# A nanobody against a STAS/SEC14 domain-containing protein

## The site and the starting interface

A binder at this site had to meet two kinds of chemistry at once: a largely hydrophobic helical face, and a neighbouring loop and helix rich in arginine. The target was a STAS/SEC14 domain-containing protein from Plesiocystis pacifica, and the binder was a nanobody. All structures were modelled, so every effect on binding is a prediction rather than a measurement.

Target sequence: MEHRVDLEEGGILHIRVRGTLSPEDVTQIAARMREAFSGGDQRLVLMDQREAEPRFSREARKAIQREAPELVWDRGGLYGLTHFNRMISRVIVGLVGRSKETRFFDTEDEARAWLRAGMAPRDPP

Starting nanobody: QVQLQESGGGLVQPGGSLTLSCAASGYSISNYIMGWFRQAPGKENEGVAAIAWIGGLTTYADSVKGRFTISRDNAKDTVYLRMNSLKPEDTAIYYCASVPVSFDVDPDGIYWGQGTQVTVSS

A model of the two together, with the target as the first chain:
Amino acid sequence: MEHRVDLEEGGILHIRVRGTLSPEDVTQIAARMREAFSGGDQRLVLMDQREAEPRFSREARKAIQREAPELVWDRGGLYGLTHFNRMISRVIVGLVGRSKETRFFDTEDEARAWLRAGMAPRDPP
Amino acid sequence: QVQLQESGGGLVQPGGSLTLSCAASGYSISNYIMGWFRQAPGKENEGVAAIAWIGGLTTYADSVKGRFTISRDNAKDTVYLRMNSLKPEDTAIYYCASVPVSFDVDPDGIYWGQGTQVTVSS
Repeated sequence: MEHRVDLEEGGILHIRVRGTLSPEDVTQIAARMREAFSGGDQRLVLMDQREAEPRFSREARKAIQREAPELVWDRGGLYGLTHFNRMISRVIVGLVGRSKETRFFDTEDEARAWLRAGMAPRDPP
Repeated sequence: QVQLQESGGGLVQPGGSLTLSCAASGYSISNYIMGWFRQAPGKENEGVAAIAWIGGLTTYADSVKGRFTISRDNAKDTVYLRMNSLKPEDTAIYYCASVPVSFDVDPDGIYWGQGTQVTVSS
């Protein structure tokens, strides 16, 4: 599998997308998110999109729609998207209803800083 | 033959308005995400606005939010960018693009227009 899904010490689920997501990849990612977040801690996702393919298959899009109830987080930080892919990703995130929980960053460090701020007792907004 | 063609660009003063149009021919845009992108001289292409194929969901770059509005008319296979409160920083070639909701229906799938120049200068 060219994609990576790792639960880090400290509770951030790190997802790296490399190339396009198959419908099976979407299903597997949703399952891993459910497992990682079963412990009741705040659900924090870091998404490395630097090597993500902007094109979609019809079946992958359907899988995203089917898995939308399992594709949930309290904070999701995406980084490394080109300007083109960021616009496309914002549409997808909006269609699955996660716009408020999701932010886009140029770098991994910016994304991680925002996710860590969500762990602190003094949360922004 | 499949084509996207932008129109409506031009020279405008700061604070002015323009509406860009992008007409598709040879295909229907009803199953495409439609977007406007721009490239200033010496800069990388950046996304300006996009509109989903369903539900009317729109998204904008932070630099244009509140000033620009994207819309689509599927019956005319046309997408629009209404630009208000234009700034010199908005000067660029503006490109329309279509992205299929499913690349396996159209595997080559992303179509770009030729671009239309917008110049904001006093």

Numbering runs sequentially along each chain, without an antibody scheme. In the starting model, the binder's CDR1, CDR2, framework and CDR3 base covered the target's hydrophobic face, from F84 to L95. The middle of CDR3 lay along the target's basic stretch, from R55 to R61. Each trial made replacements in the binder and was compared with the parent sequence, the best design up to that point.

## CDR2 and the middle of CDR3

In trial 1, L57E + T59H + F103R was predicted to bind far less tightly than the parent sequence, and no reliable pose emerged. The binder's L57 had rested on target V91, G94 and L95, its T59 on R90, and its F103 on R55, F56 and S57. A carboxylate against the hydrophobic face and an arginine beside the basic stretch were both plausible liabilities.

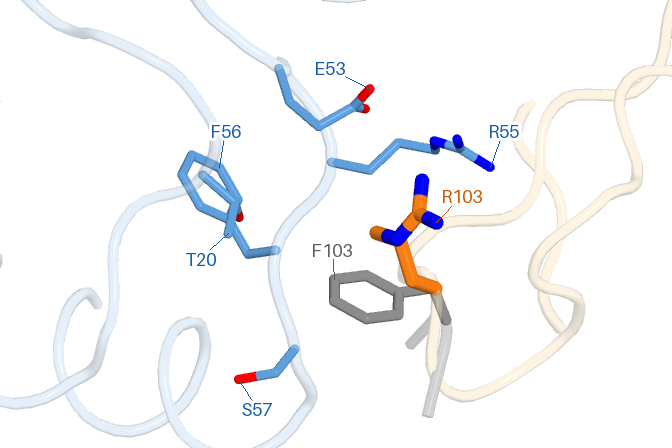
F103R near target R55, F56 and S57, with the old side chain gray, the new one orange and target residues blue. These views use one predicted model apiece and draw its polar contacts as dashes; the text goes by what most predictions agree on, which may be fewer bonds.

With I54L + L57E + D104N in trial 2, predicted binding came out far weaker, again without a dependable pose. The binder's I54 had only grazed target L95, while D104 had lain against S57 and hydrogen-bonded to the R58 backbone. L57E was common to both trials, which made it a suspect without isolating it.

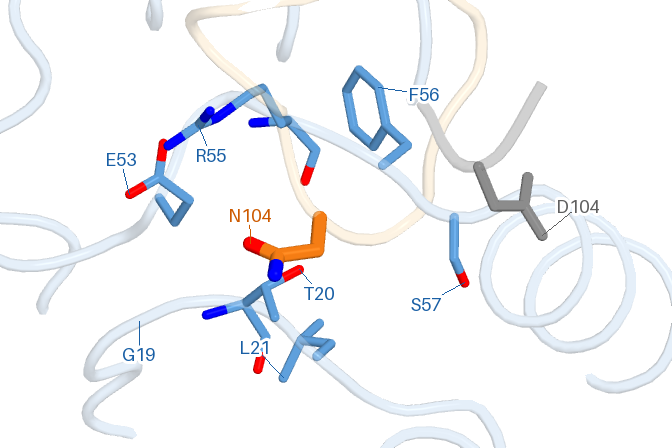
D104N, laid onto the earlier design's pose, near target R55, F56 and S57.

Trial 3 assessed A52S, and its predicted binding was judged worse. Alanine had packed against target L95, whereas serine only brushed V91 and L95, and CDR3 lost a contact with R61 and a hydrogen bond to R58. A hydroxyl probably suited this nonpolar spot poorly.

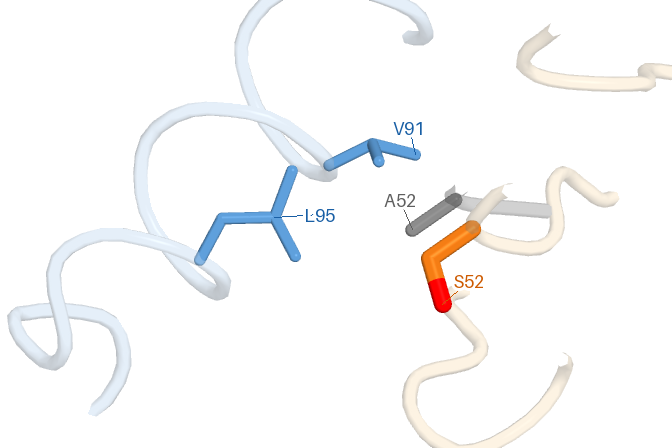
A52S beside target V91 and L95.

The L57Y + D104E + V105S variant of trial 4 was expected to bind more tightly, and became the parent sequence. Tyrosine kept leucine's contacts with target V91, G94 and L95, presumably through its broad ring. The binder's E104 largely withdrew from the target, while S105 gained a backbone hydrogen bond to R58. The binder's I33 also reached target I92, although the share of each replacement was unresolved.

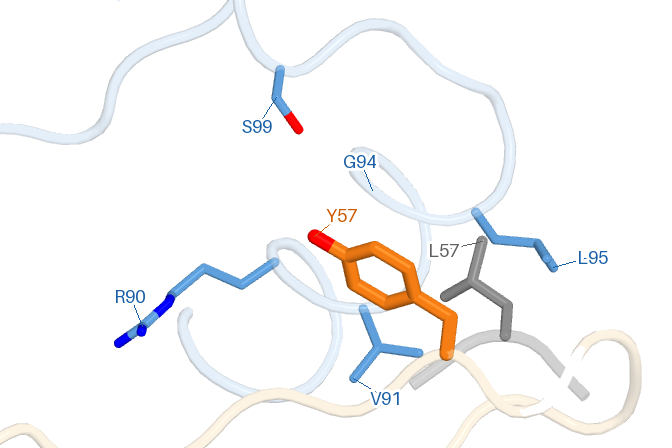
L57Y beside target R90, V91, G94 and L95.

With G109D in trial 5, modelled binding came out weaker. Glycine had made no lasting contact, and aspartate formed a salt bridge with target R55, so the contacts did not explain the result. Losing glycine's backbone freedom may have cost more than the ion pair returned.

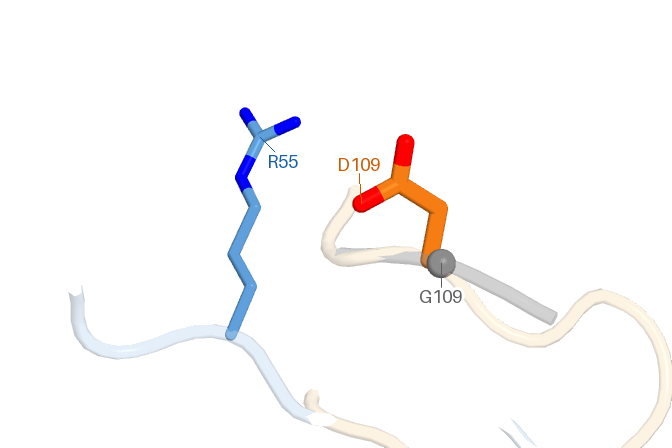
G109D beside target R55.

Trial 6 assessed T59A + F103P + G109D, whose predicted binding was judged better, and all three replacements were carried forward. Alanine retained only packing on target R90, giving up threonine's hydrogen bond to it and contacts with M87 and V91. Proline lost phenylalanine's hold on R58, K62 and Q65, and D109 made no stable contact. Elsewhere, the binder's P100 and I110 gained target R61, and W112 gained R55. The benefit may have come from a resettled CDR3, in which the previously unfavourable G109D was at least tolerated.

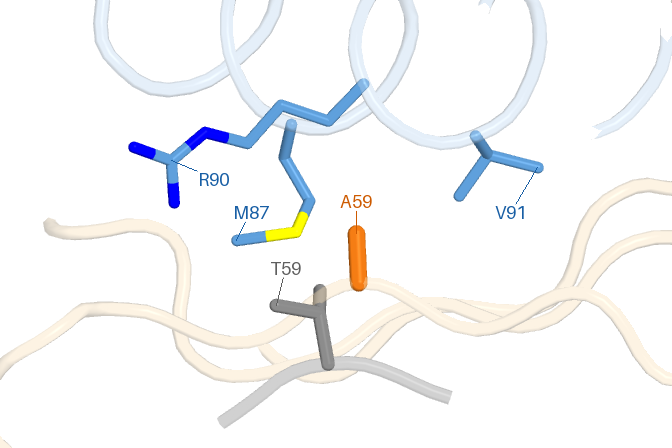
T59A beside target M87, R90 and V91.

## The CDR3 base and its neighbours

Taken alone, V99I in trial 7 was predicted to bind far less tightly. Isoleucine kept valine's contacts with target F84 and I88 and added R61, which the binder's P100 stopped packing against. The size of the loss suggested little room for even one more carbon.

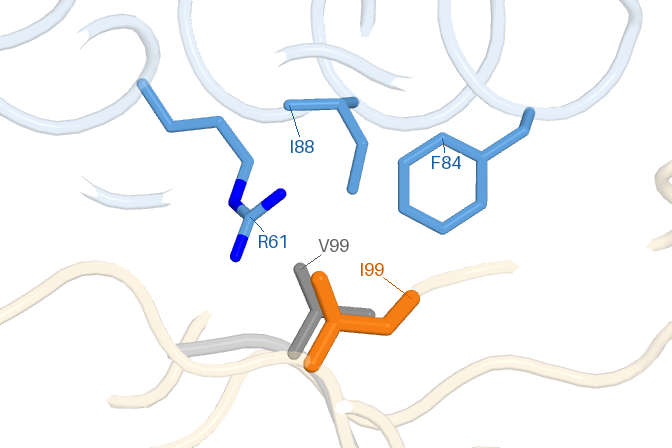
V99I among target R61, F84 and I88.

With A59F + V99W + V101D in trial 8, computed binding came out far weaker, and the complex could not be placed with confidence. The original side chains had touched target R90, F84 and I88, and R61 and Q65, respectively. Crowding by tryptophan would fit the preceding trial, though the other replacements could also have contributed.

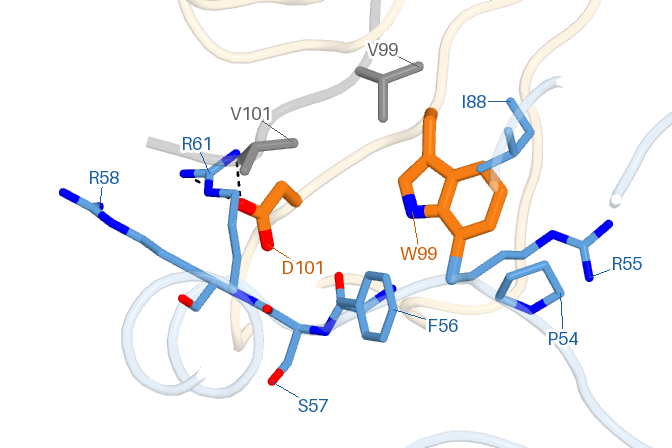
V99W and V101D near target residues P54 to R58, R61 and I88.

Trial 9 assessed P100R + S102Y + I110T, and its predicted binding was judged far worse. The binder's Y102 gained contacts with target S57, R58 and R61. However, R100 lost proline's packing and backbone hydrogen bond to R61, T110 kept only F84, and D108 lost its salt bridge with R58. Added positive charge near the target's arginines may have been part of the cost.

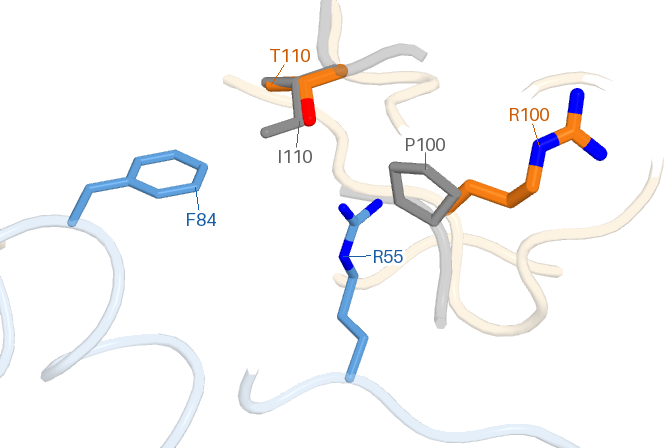
I110T and P100R near target R55 and F84, with the old binder laid onto the new pose.

On its own, I54W in trial 10 was expected to bind less tightly. Tryptophan packed on target L95 just as isoleucine had, while the binder's P100 and I110 lost R61 and other CDR3 backbone bonds formed. The larger ring found no new partner and may have shifted the pose.

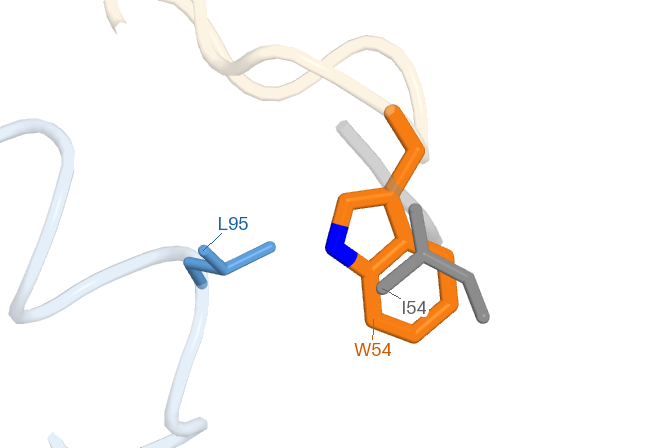
I54W beside target L95.

With V99L in trial 11, predicted binding came out far weaker, and no credible pose remained. Leucine is as hydrophobic as one could ask for against target F84 and I88, where valine had sat. Together with V99I, this pointed to a constraint of size and shape.

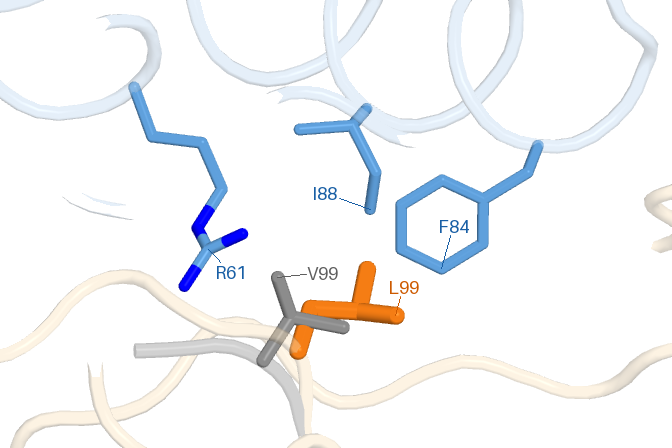
V99L, laid onto the earlier design's pose, near target R61, F84 and I88.

## CDR1 and the loop along the arginines

Trial 12 assessed I33V + P100E + D108G, whose modelled binding was judged far worse. Shortening the binder's I33 left it on target V91 but removed I88 and I92. E100 made no steady contact despite its complementary charge, and G108 exchanged the salt bridge with R58 for a backbone hydrogen bond to R55. Both halves of the interface had thus lost contacts.

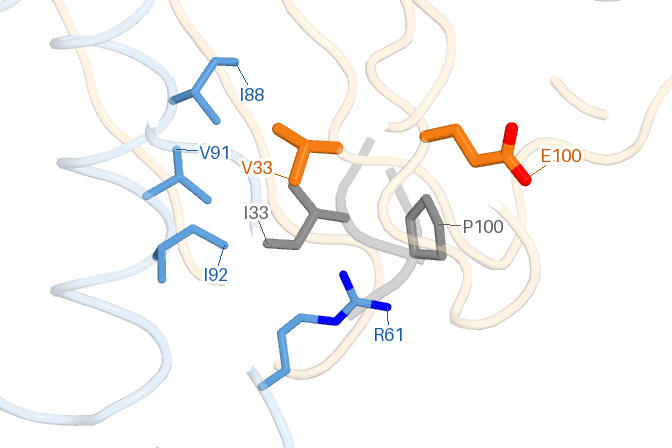
I33V and P100E near target R61, I88, V91 and I92.

The V101W variant of trial 13 was predicted to bind about as tightly as the parent sequence, and was not retained. Valine had touched target R61 and Q65, whereas tryptophan reached F56, R61, I64 and I92. The binder's P100 lost R61 and D108 lost its salt bridge, which perhaps offset the wider packing.

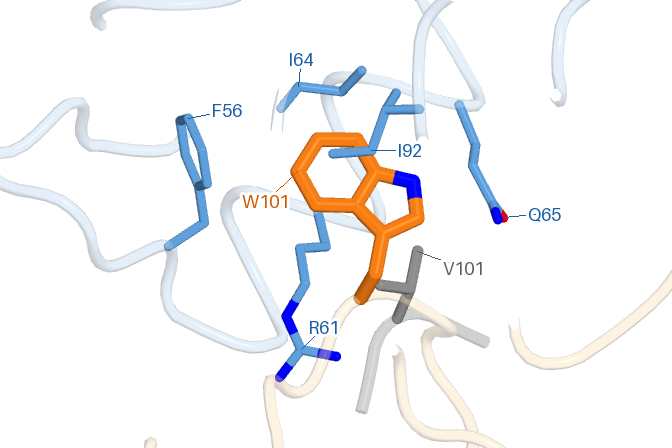
V101W among target F56, R61, I64, Q65 and I92.

With A52V + P100L + D108N in trial 14, computed binding came out far weaker, with no trustworthy pose. The binder's A52 had lain just at target V91, P100 against R61, and D108 in a salt bridge with R58. Added bulk, a loosened loop and a lost charge were all possible causes.

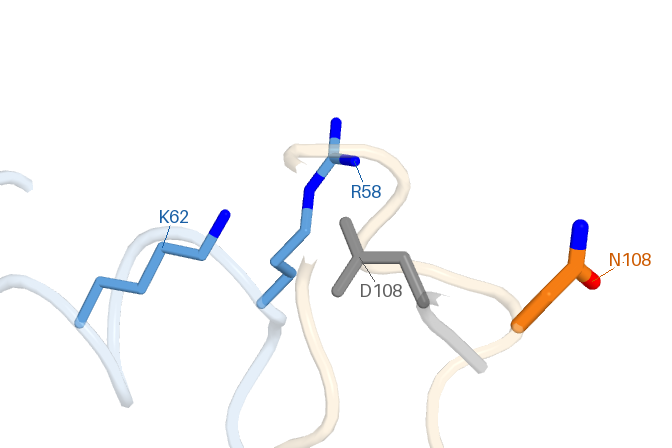
D108N, laid onto the earlier design's pose, near target R58 and K62.

Trial 15 assessed A59Y + P103A + I110V, and its predicted binding was judged far worse. Tyrosine added target M87 to alanine's contact with R90, A103 skimmed R58 and K62, and V110 kept F84 but lost R61. The binder's Y60 also lost its backbone bond to R90, and W112 left F84, suggesting that the framework sat less well.

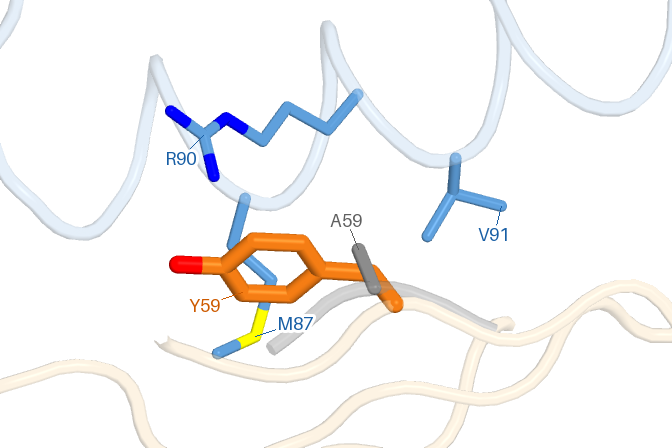
A59Y beside target M87, R90 and V91.

Taken alone, P107S in trial 16 was expected to bind more tightly, and the variant became the parent sequence. Proline had made no persistent contact, whereas serine hydrogen-bonded to target R61 through its backbone. The binder's S102 and P103 also engaged R61 as P100 released it, and A52 regained L95. Removing the proline ring probably let the loop present its backbone more favourably to the arginine.

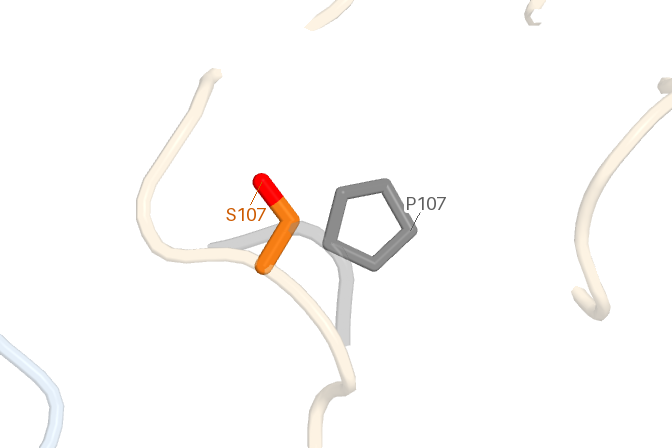
P107S, with the old binder laid onto the new pose and no target residue close enough to be drawn.

With E104D in trial 17, predicted binding came out about equal, and glutamate stayed. Both acids only grazed target R58, so their length appeared to matter little.

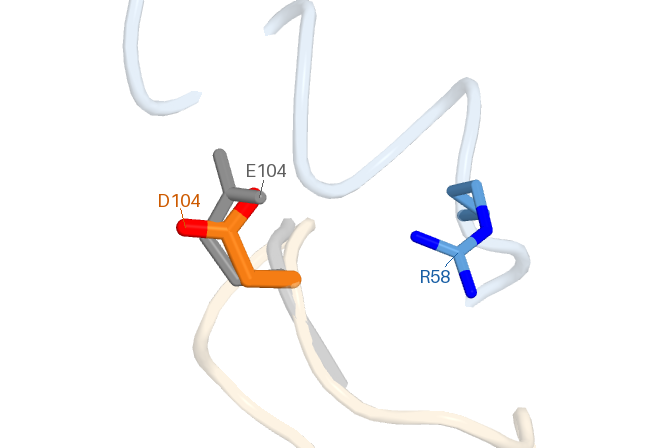
E104D beside target R58.

Trial 18 assessed I51R + A52V + I110L, whose modelled binding was judged far worse, without a reliable pose. The binder's I51 had been marginally in touch with target V91, A52 had packed on L95, and I110 on P54 and F84. A new charge near the hydrophobic face or either change of shape could have been responsible.

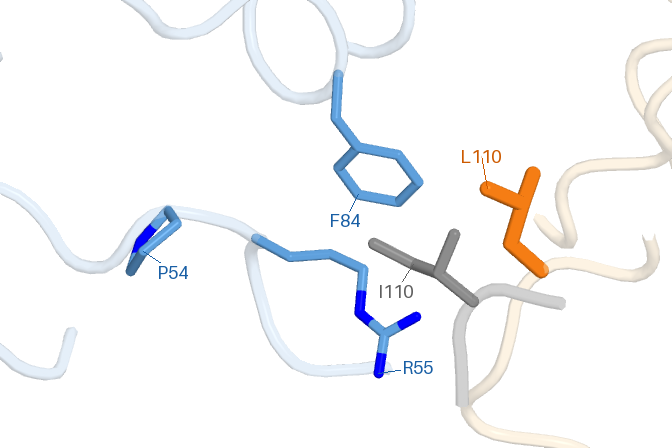
I110L near target P54, R55 and F84.

## What the target favoured

The best design came from trial 16 and carried L57Y + T59A + F103P + D104E + V105S + P107S + G109D. It had a confidently modelled interface and was predicted to bind far better than the starting nanobody.

Final sequence: QVQLQESGGGLVQPGGSLTLSCAASGYSISNYIMGWFRQAPGKENEGVAAIAWIGGYTAYADSVKGRFTISRDNAKDTVYLRMNSLKPEDTAIYYCASVPVSPESDSDDIYWGQGTQVTVSS

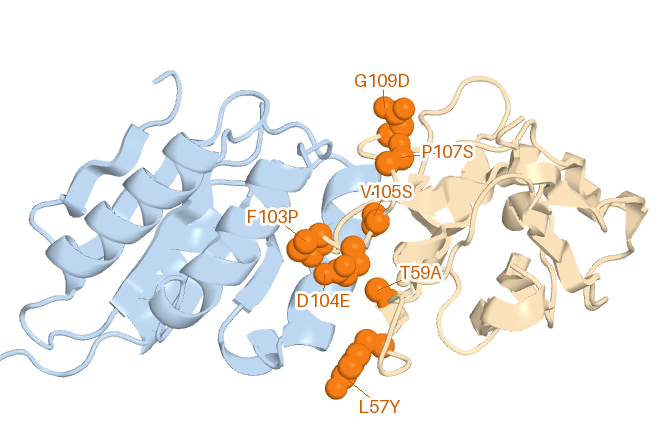
The final complex, with the target pale blue, the binder pale orange and side chains that differ from the start as orange spheres.

On the hydrophobic face, the predictions favoured closely fitted nonpolar side chains. The binder's F37, V99, I110 and W112 gathered around target F84, I33 spanned I88, V91 and I92, and A52, W53 and Y57 covered L95. Single replacements supported valine at binder position 99, alanine over serine at 52, and isoleucine over tryptophan at 54. Tyrosine at 57, alanine at 59 and isoleucine at 33 and 110 were supported only by combined trials.

Along the arginines, the predictions favoured a CDR3 with accessible backbone and some acidic side chains. The binder's S102, P103, S105, D106 and S107 bonded through their backbones to target R58 or R61, while D108 and D109 formed salt bridges with R61 and R55. The clearest thing to avoid was a larger residue at binder position 99. More tentatively, the predictions disfavoured charge against the hydrophobic face, arginine in CDR3, rings at 59, and replacing P100 or D108. An added salt bridge or wider packing did not by itself improve predicted binding.